Biochemist: Which surface of the target, a protein tyrosine phosphatase, does this 78-residue minibinder cover?

The target sequence is: MADRKPAVLFLCTHNAGRSQMAMGFFRHLAADRATVYSAGSEPAAHVNPAAVAAMAEKGIDISGQQPRRWSTDIVEAVDVVVTMGCGDECPYIPGKRYENWELADPAGRGVDDVRPIRDEIEQHVRLLLSELGVDVGAVSTVPEPLPQVIRTLQQGS

The starting binder is: SMSKKKAIRYFKNFKKNLLDPVLNNDDYPIGENDFDGFMTFLDLYESYDKKNPELFKELKEKVKKKYKKDKKKMKAMQ

Predicted complex (target, then binder):
Amino acid sequence: MADRKPAVLFLCTHNAGRSQMAMGFFRHLAADRATVYSAGSEPAAHVNPAAVAAMAEKGIDISGQQPRRWSTDIVEAVDVVVTMGCGDECPYIPGKRYENWELADPAGRGVDDVRPIRDEIEQHVRLLLSELGVDVGAVSTVPEPLPQVIRTLQQGS
Amino acid sequence: SMSKKKAIRYFKNFKKNLLDPVLNNDDYPIGENDFDGFMTFLDLYESYDKKNPELFKELKEKVKKKYKKDKKKMKAMQ
């Protein structure tokens, strides 16, 4: 079909941080020009609140996402599978295009440590969309007017 | 204008989809990073909605209470 859109699957272990942030950027930047899914090998009970806060600073709402396990149907349906630290637990289909993004693990880290991971993911997503023929250079993720709060500065009395 | 309206919508989504379910789920303990995320989000949205200071105070106290309870439970398991 002449109107088939590129489709991407983002995978991490828990589908609560890295893959959710990647899906959030991808959906925001590409809108209706591409299809995106995310999943994990061992889904968490809910999205990581530190990731939700970090994405909210970019004006992207991922709070409604529910972590889920990948399925063969989804893996087979996409053009590109991006792995983000799920290692041997991620599905492999011979001949399918796979990419692996070397990203720090946000698990156990506060929002301050998550922010640089979020920003690295955005750059990867922008590059991937460009490689897929989706021009998103004009789409802004310039910070919302929401103030950043640095909680570690308030630990002293 | 648009930032305040968007912020209120995000807060409602966050509360409905993440905060309330986690606070009501005794089977999911929250850790330090979860606590930091919740408190950061609440601080952020409190700055945009000055009309409801008691709501944000109440929600922060609920998060603090759950974190304290969960931290005590996790120490007992170790």
């Amino acid at each position: 079909m002449a109107d088939r859109k590129p489709a991407v699957l983002f995978l991490c272990t828990h589908n609560a941080g890295r893959s959710q942030m990647a899906m959030g950027f991808f959906r925001h930047l590409a809108a209706d020009r591409a299809t995106v899914y995310s999943a994990g090998s061992e889904p968490a009970a809910h999205v990581n609140p530190a990731a939700v806060a970090a994405m909210a600073e970019k004006g992207i709402d991922i709070s409604g996402q529910q972590p889920r396990r990948w399925s063969t149907d989804i893996v087979e349906a996409v053009d590109v599978v991006v792995t983000m630290g799920c290692g041997d637990e991620c599905p492999y289909i011979p001949g399918k295009r796979y990419e692996n993004w070397e990203l720090a693990d946000p698990a156990g880290r506060g929002v301050d440590d998550v922010r640089p991971i979020r920003d690295e993911i955005e750059q990867h997503v922008r590059l991937l969309l460009s490689e897929l023929g989706v021009d998103v250079g004009a789409v802004s993720t310039v910070p919302e007017p929401l103030p950043q709060v640095i909680r570690t500065l308030q630990q002293g009395s | 204008s648009m930032s305040k309206k968007k912020a209120i919508r995000y807060f409602k989504n966050f509360k409905k989809n993440l905060l309330d379910p986690v606070l009501n789920n005794d089977d999911y303990p929250i850790g330090e990073n979860d606590f930091d995320g919740f408190m950061t989000f609440l601080d952020l949205y409190e700055s945009y909605d000055k009309k409801n200071p008691e709501l944000f105070k109440e929600l922060k106290e609920k998060v603090k209470k759950k974190y304290k309870k969960d931290k005590k439970k996790m120490k007992a398991m170790q």

Structural biologist: Two binder helices cover the target helix running through Pro49, Val52, Ala53 and Ala56, along with its flanking loops, which carry His46 and Asp61. The second binder helix also reaches the target around Val111 and Leu146. All structures and binding effects here are computed predictions, not laboratory measurements.

Biochemist: Is the binder swap Asn13Tyr an upgrade?

Structural biologist: No, it is predicted to be a large downgrade, so the start remains the running best. Asn13, in the first helix, hydrogen-bonds to target Asp61. With tyrosine, the binder cannot be placed reliably. Perhaps the bulky ring cannot reproduce that short polar link.

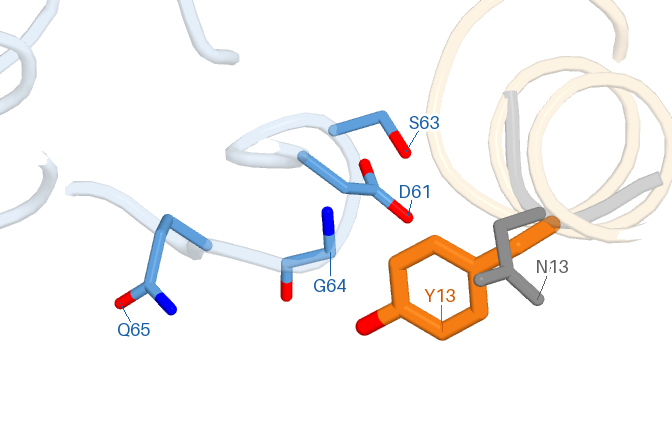
Asn13Tyr overlaid on the earlier pose, with the old side chain gray, the new one orange, and target Asp61, Ser63, Gly64 and Gln65 blue. Here and below, any dashes link polar atoms that lie close in one sampled model; the discussion ignores those that don't recur across predictions.

Biochemist: Is Tyr10Met better, worse or the same as the running best?

Structural biologist: Better in the prediction, and it carries forward. This first-helix tyrosine lies against target Gly59, Ile60 and Asp61 and hydrogen-bonds to the Gly59 backbone. Methionine gives up the bond, keeps those neighbors and adds Ala56. A flexible, nonpolar chain may fit there more comfortably.

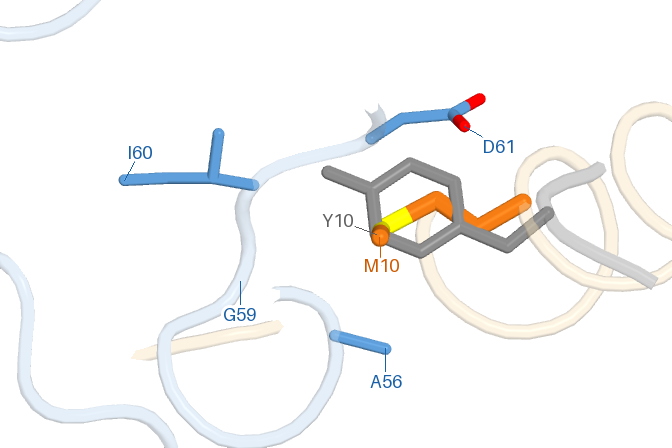
Tyr10Met beside target Ala56, Gly59, Ile60 and Asp61.

Biochemist: Should I prioritize Val22Tyr when choosing binders to make?

Structural biologist: No particular reason; predicted binding is about unchanged, so valine stays. In the first helix it touches target His46, and tyrosine reaches Pro49 too. But among other small changes, binder Leu18 loses His46, which may offset the gain.

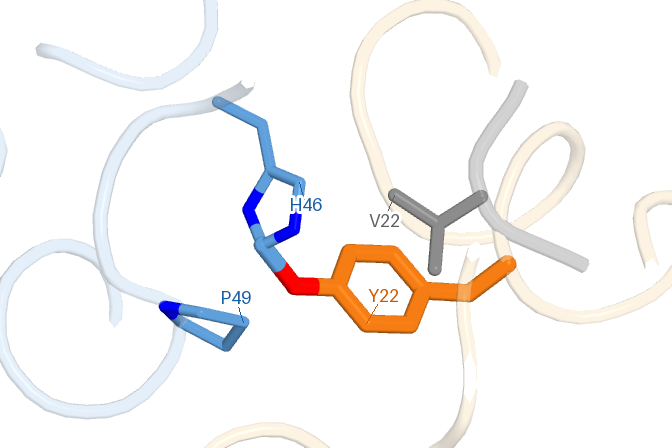
Val22Tyr with target His46 and Pro49.

Biochemist: Would Asn33Gly be an upgrade?

Structural biologist: Yes, a predicted upgrade, and it joins Met10 in the running best. Asn33, in the second helix, rests against target Gly108 and Arg109. Glycine only grazes that loop, while binder Leu18 gains target Val47. Removing the side chain may let the binder settle better.

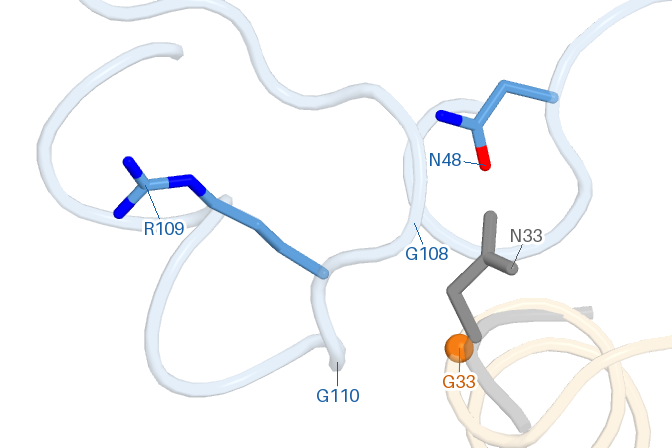
Asn33Gly near target Asn48, Gly108, Arg109 and Gly110.

Biochemist: How does Gly37Ala compare with that running best?

Structural biologist: It is modelled as worse, so glycine stays. Gly37, in the second helix, skims target Pro49, Ala50, Ala53 and Val111. Alanine presses against Pro49 and Ala50, the binder shifts, and its Phe14 loses both its contact with target Val52 and a backbone hydrogen bond to Ser63. Even a methyl group seems to act as a wedge.

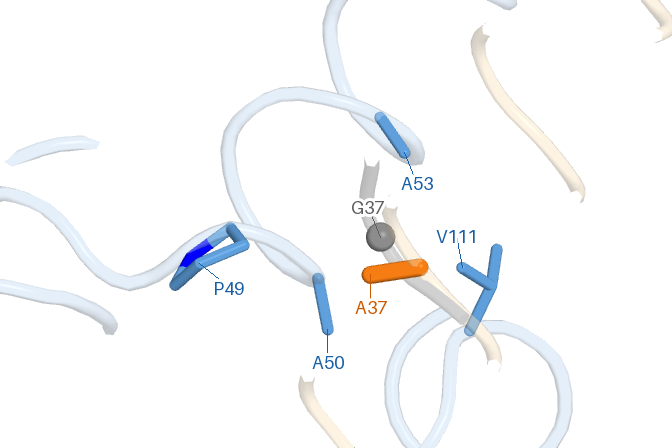
Gly37Ala facing target Pro49, Ala50, Ala53 and Val111.

Biochemist: Does Tyr28Phe deserve priority?

Structural biologist: Not especially; expected binding is similar, and tyrosine remains. From the binder's connecting loop, either ring meets target Ala45 and His46, suggesting that the hydroxyl adds little.

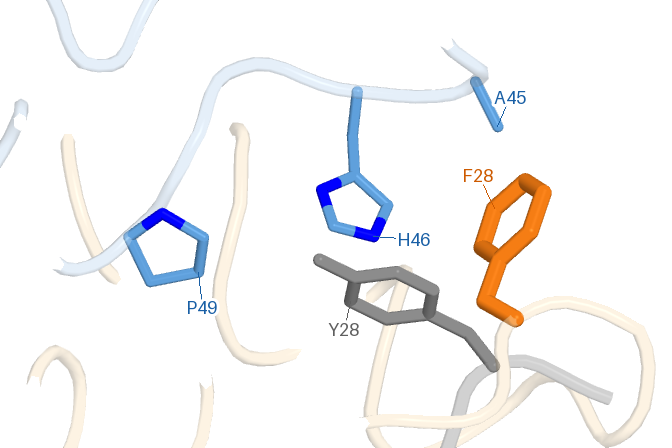
Tyr28Phe alongside target Ala45, His46 and Pro49.

Biochemist: Is Gly37Asn an upgrade?

Structural biologist: No, a steep computed downgrade, and it is dropped. Where glycine sits close to the target helix, asparagine yields no dependable binding arrangement. There are no new contacts to interpret, but crowding would explain both this and the alanine trial.

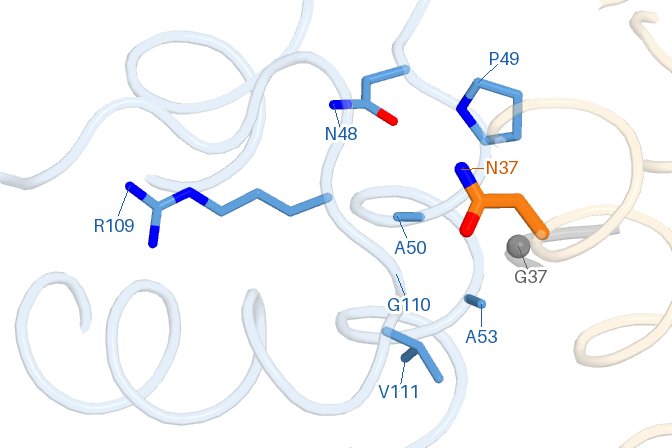
Gly37Asn among target residues including Pro49, Ala50, Ala53 and Val111.

Biochemist: Is Ser47Glu better, worse or the same?

Structural biologist: About the same by prediction, so serine stays. This second-helix residue just brushes target Leu146, and glutamate just brushes Pro147. The position seems too peripheral for the added charge to matter.

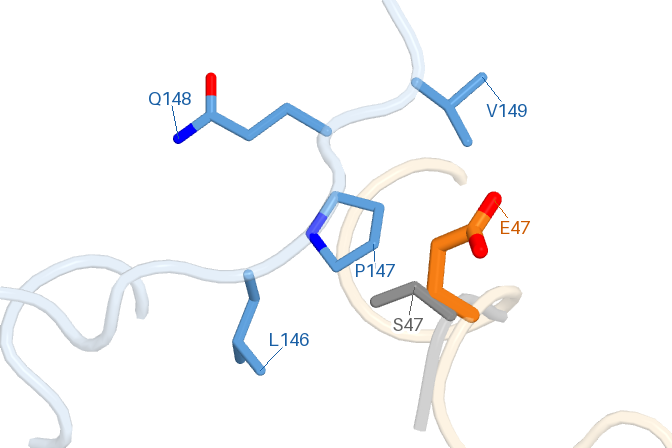
Ser47Glu near target Leu146, Pro147, Gln148 and Val149.

Biochemist: Should I prioritize Phe41Lys?

Structural biologist: No, deprioritize it; predicted binding falls sharply, and the running best stands. Phe41, in the second helix, covers target Val52, Ala53 and Ala56. Lysine reaches the same residues, but probably pays heavily for bringing a charge onto a nonpolar patch. Binder Leu18 also loses target Val47.

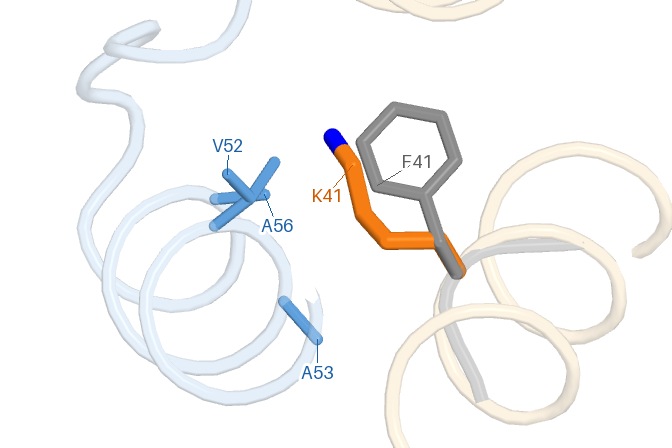
Phe41Lys against target Val52, Ala53 and Ala56.

Biochemist: Is Phe41Met an upgrade?

Structural biologist: No, more of a sidegrade in the predictions, and it is not kept. Methionine covers the same target residues as phenylalanine, although binder Phe14 and Leu44 lose some contacts. That supports charge, more than loss of the ring, as lysine's problem.

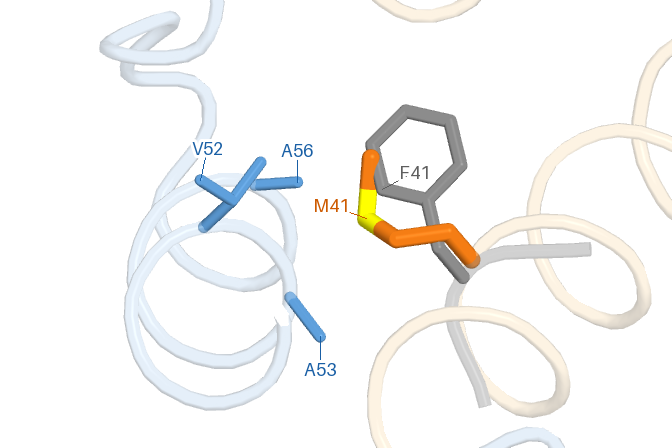
Phe41Met with target Val52, Ala53 and Ala56.

Biochemist: Where does Asn17Tyr stand against the running best?

Structural biologist: Roughly level in computed binding, so asparagine remains. Both side chains touch target Gly64 from the first helix. The larger ring finds no additional partner, and a few contacts elsewhere disappear without evident cost.

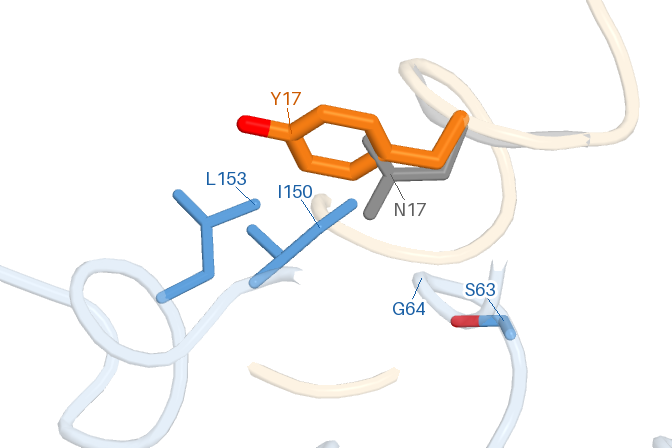
Asn17Tyr near target Ser63, Gly64, Ile150 and Leu153, with the old binder overlaid on the new pose.

Biochemist: Should Tyr28Asn move up my list?

Structural biologist: No particular reason; modelled binding hardly moves, and tyrosine stays. Asparagine gives up target Ala45 and only grazes His46, so the ring's contacts in this loop appear dispensable.

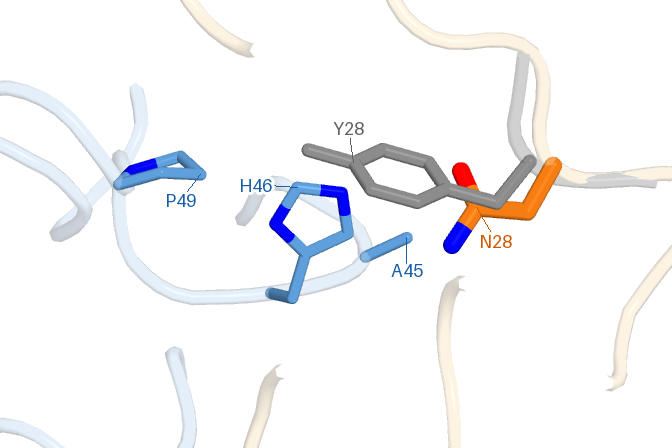
Tyr28Asn beside target Ala45, His46 and Pro49.

Biochemist: Does Phe41Leu count as an upgrade?

Structural biologist: Yes, a predicted upgrade, carried forward with Met10 and Gly33. Leucine keeps target Val52 and Ala53 but no longer reaches Ala56, and binder Ser1, Phe14 and Leu44 also lose contacts. The contacts therefore don't explain the gain. A compact, branched hydrophobic side chain may simply fit better than phenylalanine or methionine.

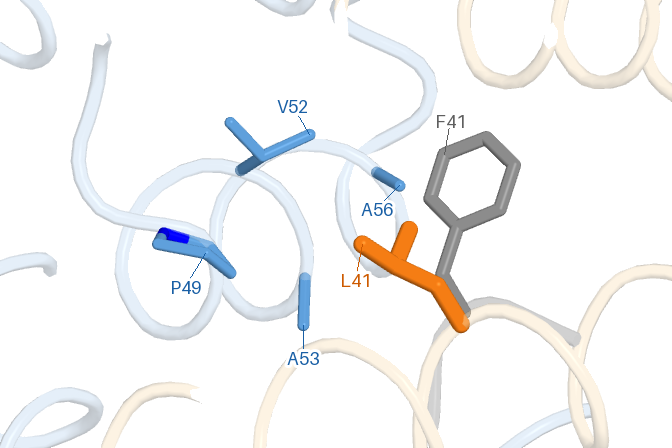
Phe41Leu facing target Pro49, Val52, Ala53 and Ala56.

Biochemist: Is Phe14Tyr better, worse or the same as this running best?

Structural biologist: Much the same, as predicted binding goes, so phenylalanine stays. In the first helix, it leans on target Ser63 and forms a backbone hydrogen bond with it. Tyrosine loses the packing but keeps the bond, which needs no particular ring.

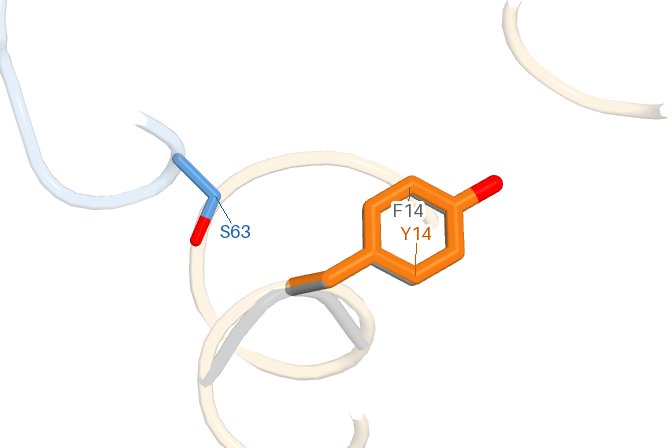
Phe14Tyr next to target Ser63.

Biochemist: Would you prioritize Leu44Ile?

Structural biologist: Not particularly; expected binding is about equal, and leucine remains. Leu44 meets target Ala56 from the second helix, whereas isoleucine, branching nearer the backbone, only skims Ala53, Glu57 and Leu146. That Ala56 contact appears to contribute little.

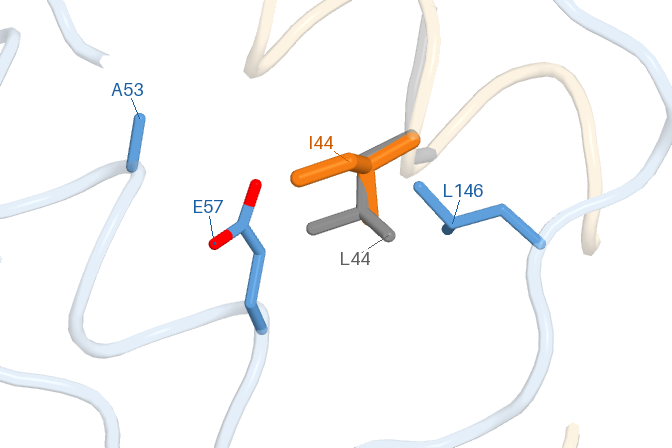
Leu44Ile near target Ala53, Glu57 and Leu146, with the old binder overlaid on the new pose.

Biochemist: Is Tyr28Leu an upgrade?

Structural biologist: No, a modelled sidegrade, leaving the running best unchanged. Leucine retains target His46 and loses Ala45. Together with phenylalanine and asparagine, it suggests that this loop position accepts quite varied chemistry.

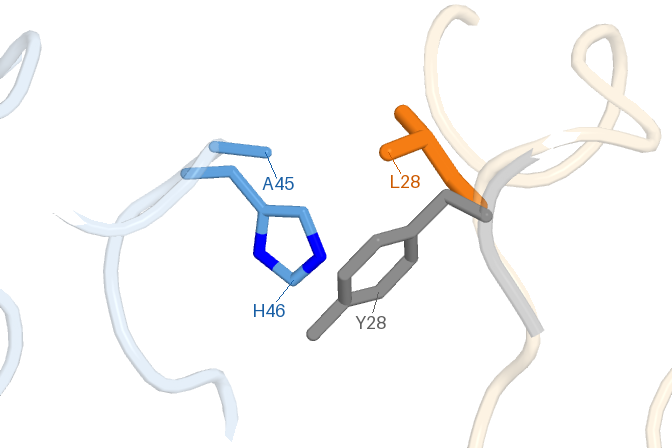
Tyr28Leu with target Ala45 and His46.

Biochemist: Which design comes out best overall?

Structural biologist: The one combining Tyr10Met, Asn33Gly and Phe41Leu. It is predicted to bind far better than the start, with a confidently modelled interface.

Its sequence is: SMSKKKAIRMFKNFKKNLLDPVLNNDDYPIGEGDFDGFMTLLDLYESYDKKNPELFKELKEKVKKKYKKDKKKMKAMQ

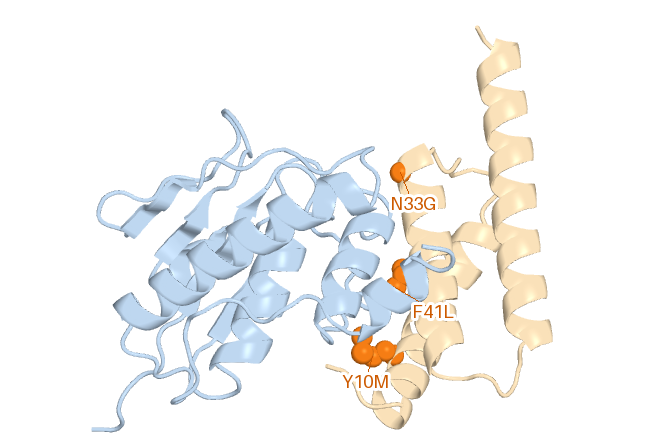
The whole final complex, with the target pale blue, the binder pale orange and side chains that differ from the start as orange spheres.

Biochemist: So what does this target want from a binder?

Structural biologist: The predictions favor nonpolar side chains of moderate size along the target helix: binder Leu41 against Val52 and Ala53, and binder Met10 against Ala56 and the following loop. They favor glycine at binder positions 33 and 37, where the proteins seem to need room to approach, and Asn13 for its hydrogen bond to target Asp61.

Binder Leu18, Asp34 and Phe38 also surround target Pro49, while binder Asp36 and Thr40 engage target Val111, though no trial tests them. The swaps at binder positions 14, 17, 22, 28, 44 and 47 make little predicted difference. What the predictions argue against is a charged residue like lysine at 41, a bulky ring at 13, and even a small side chain at 37.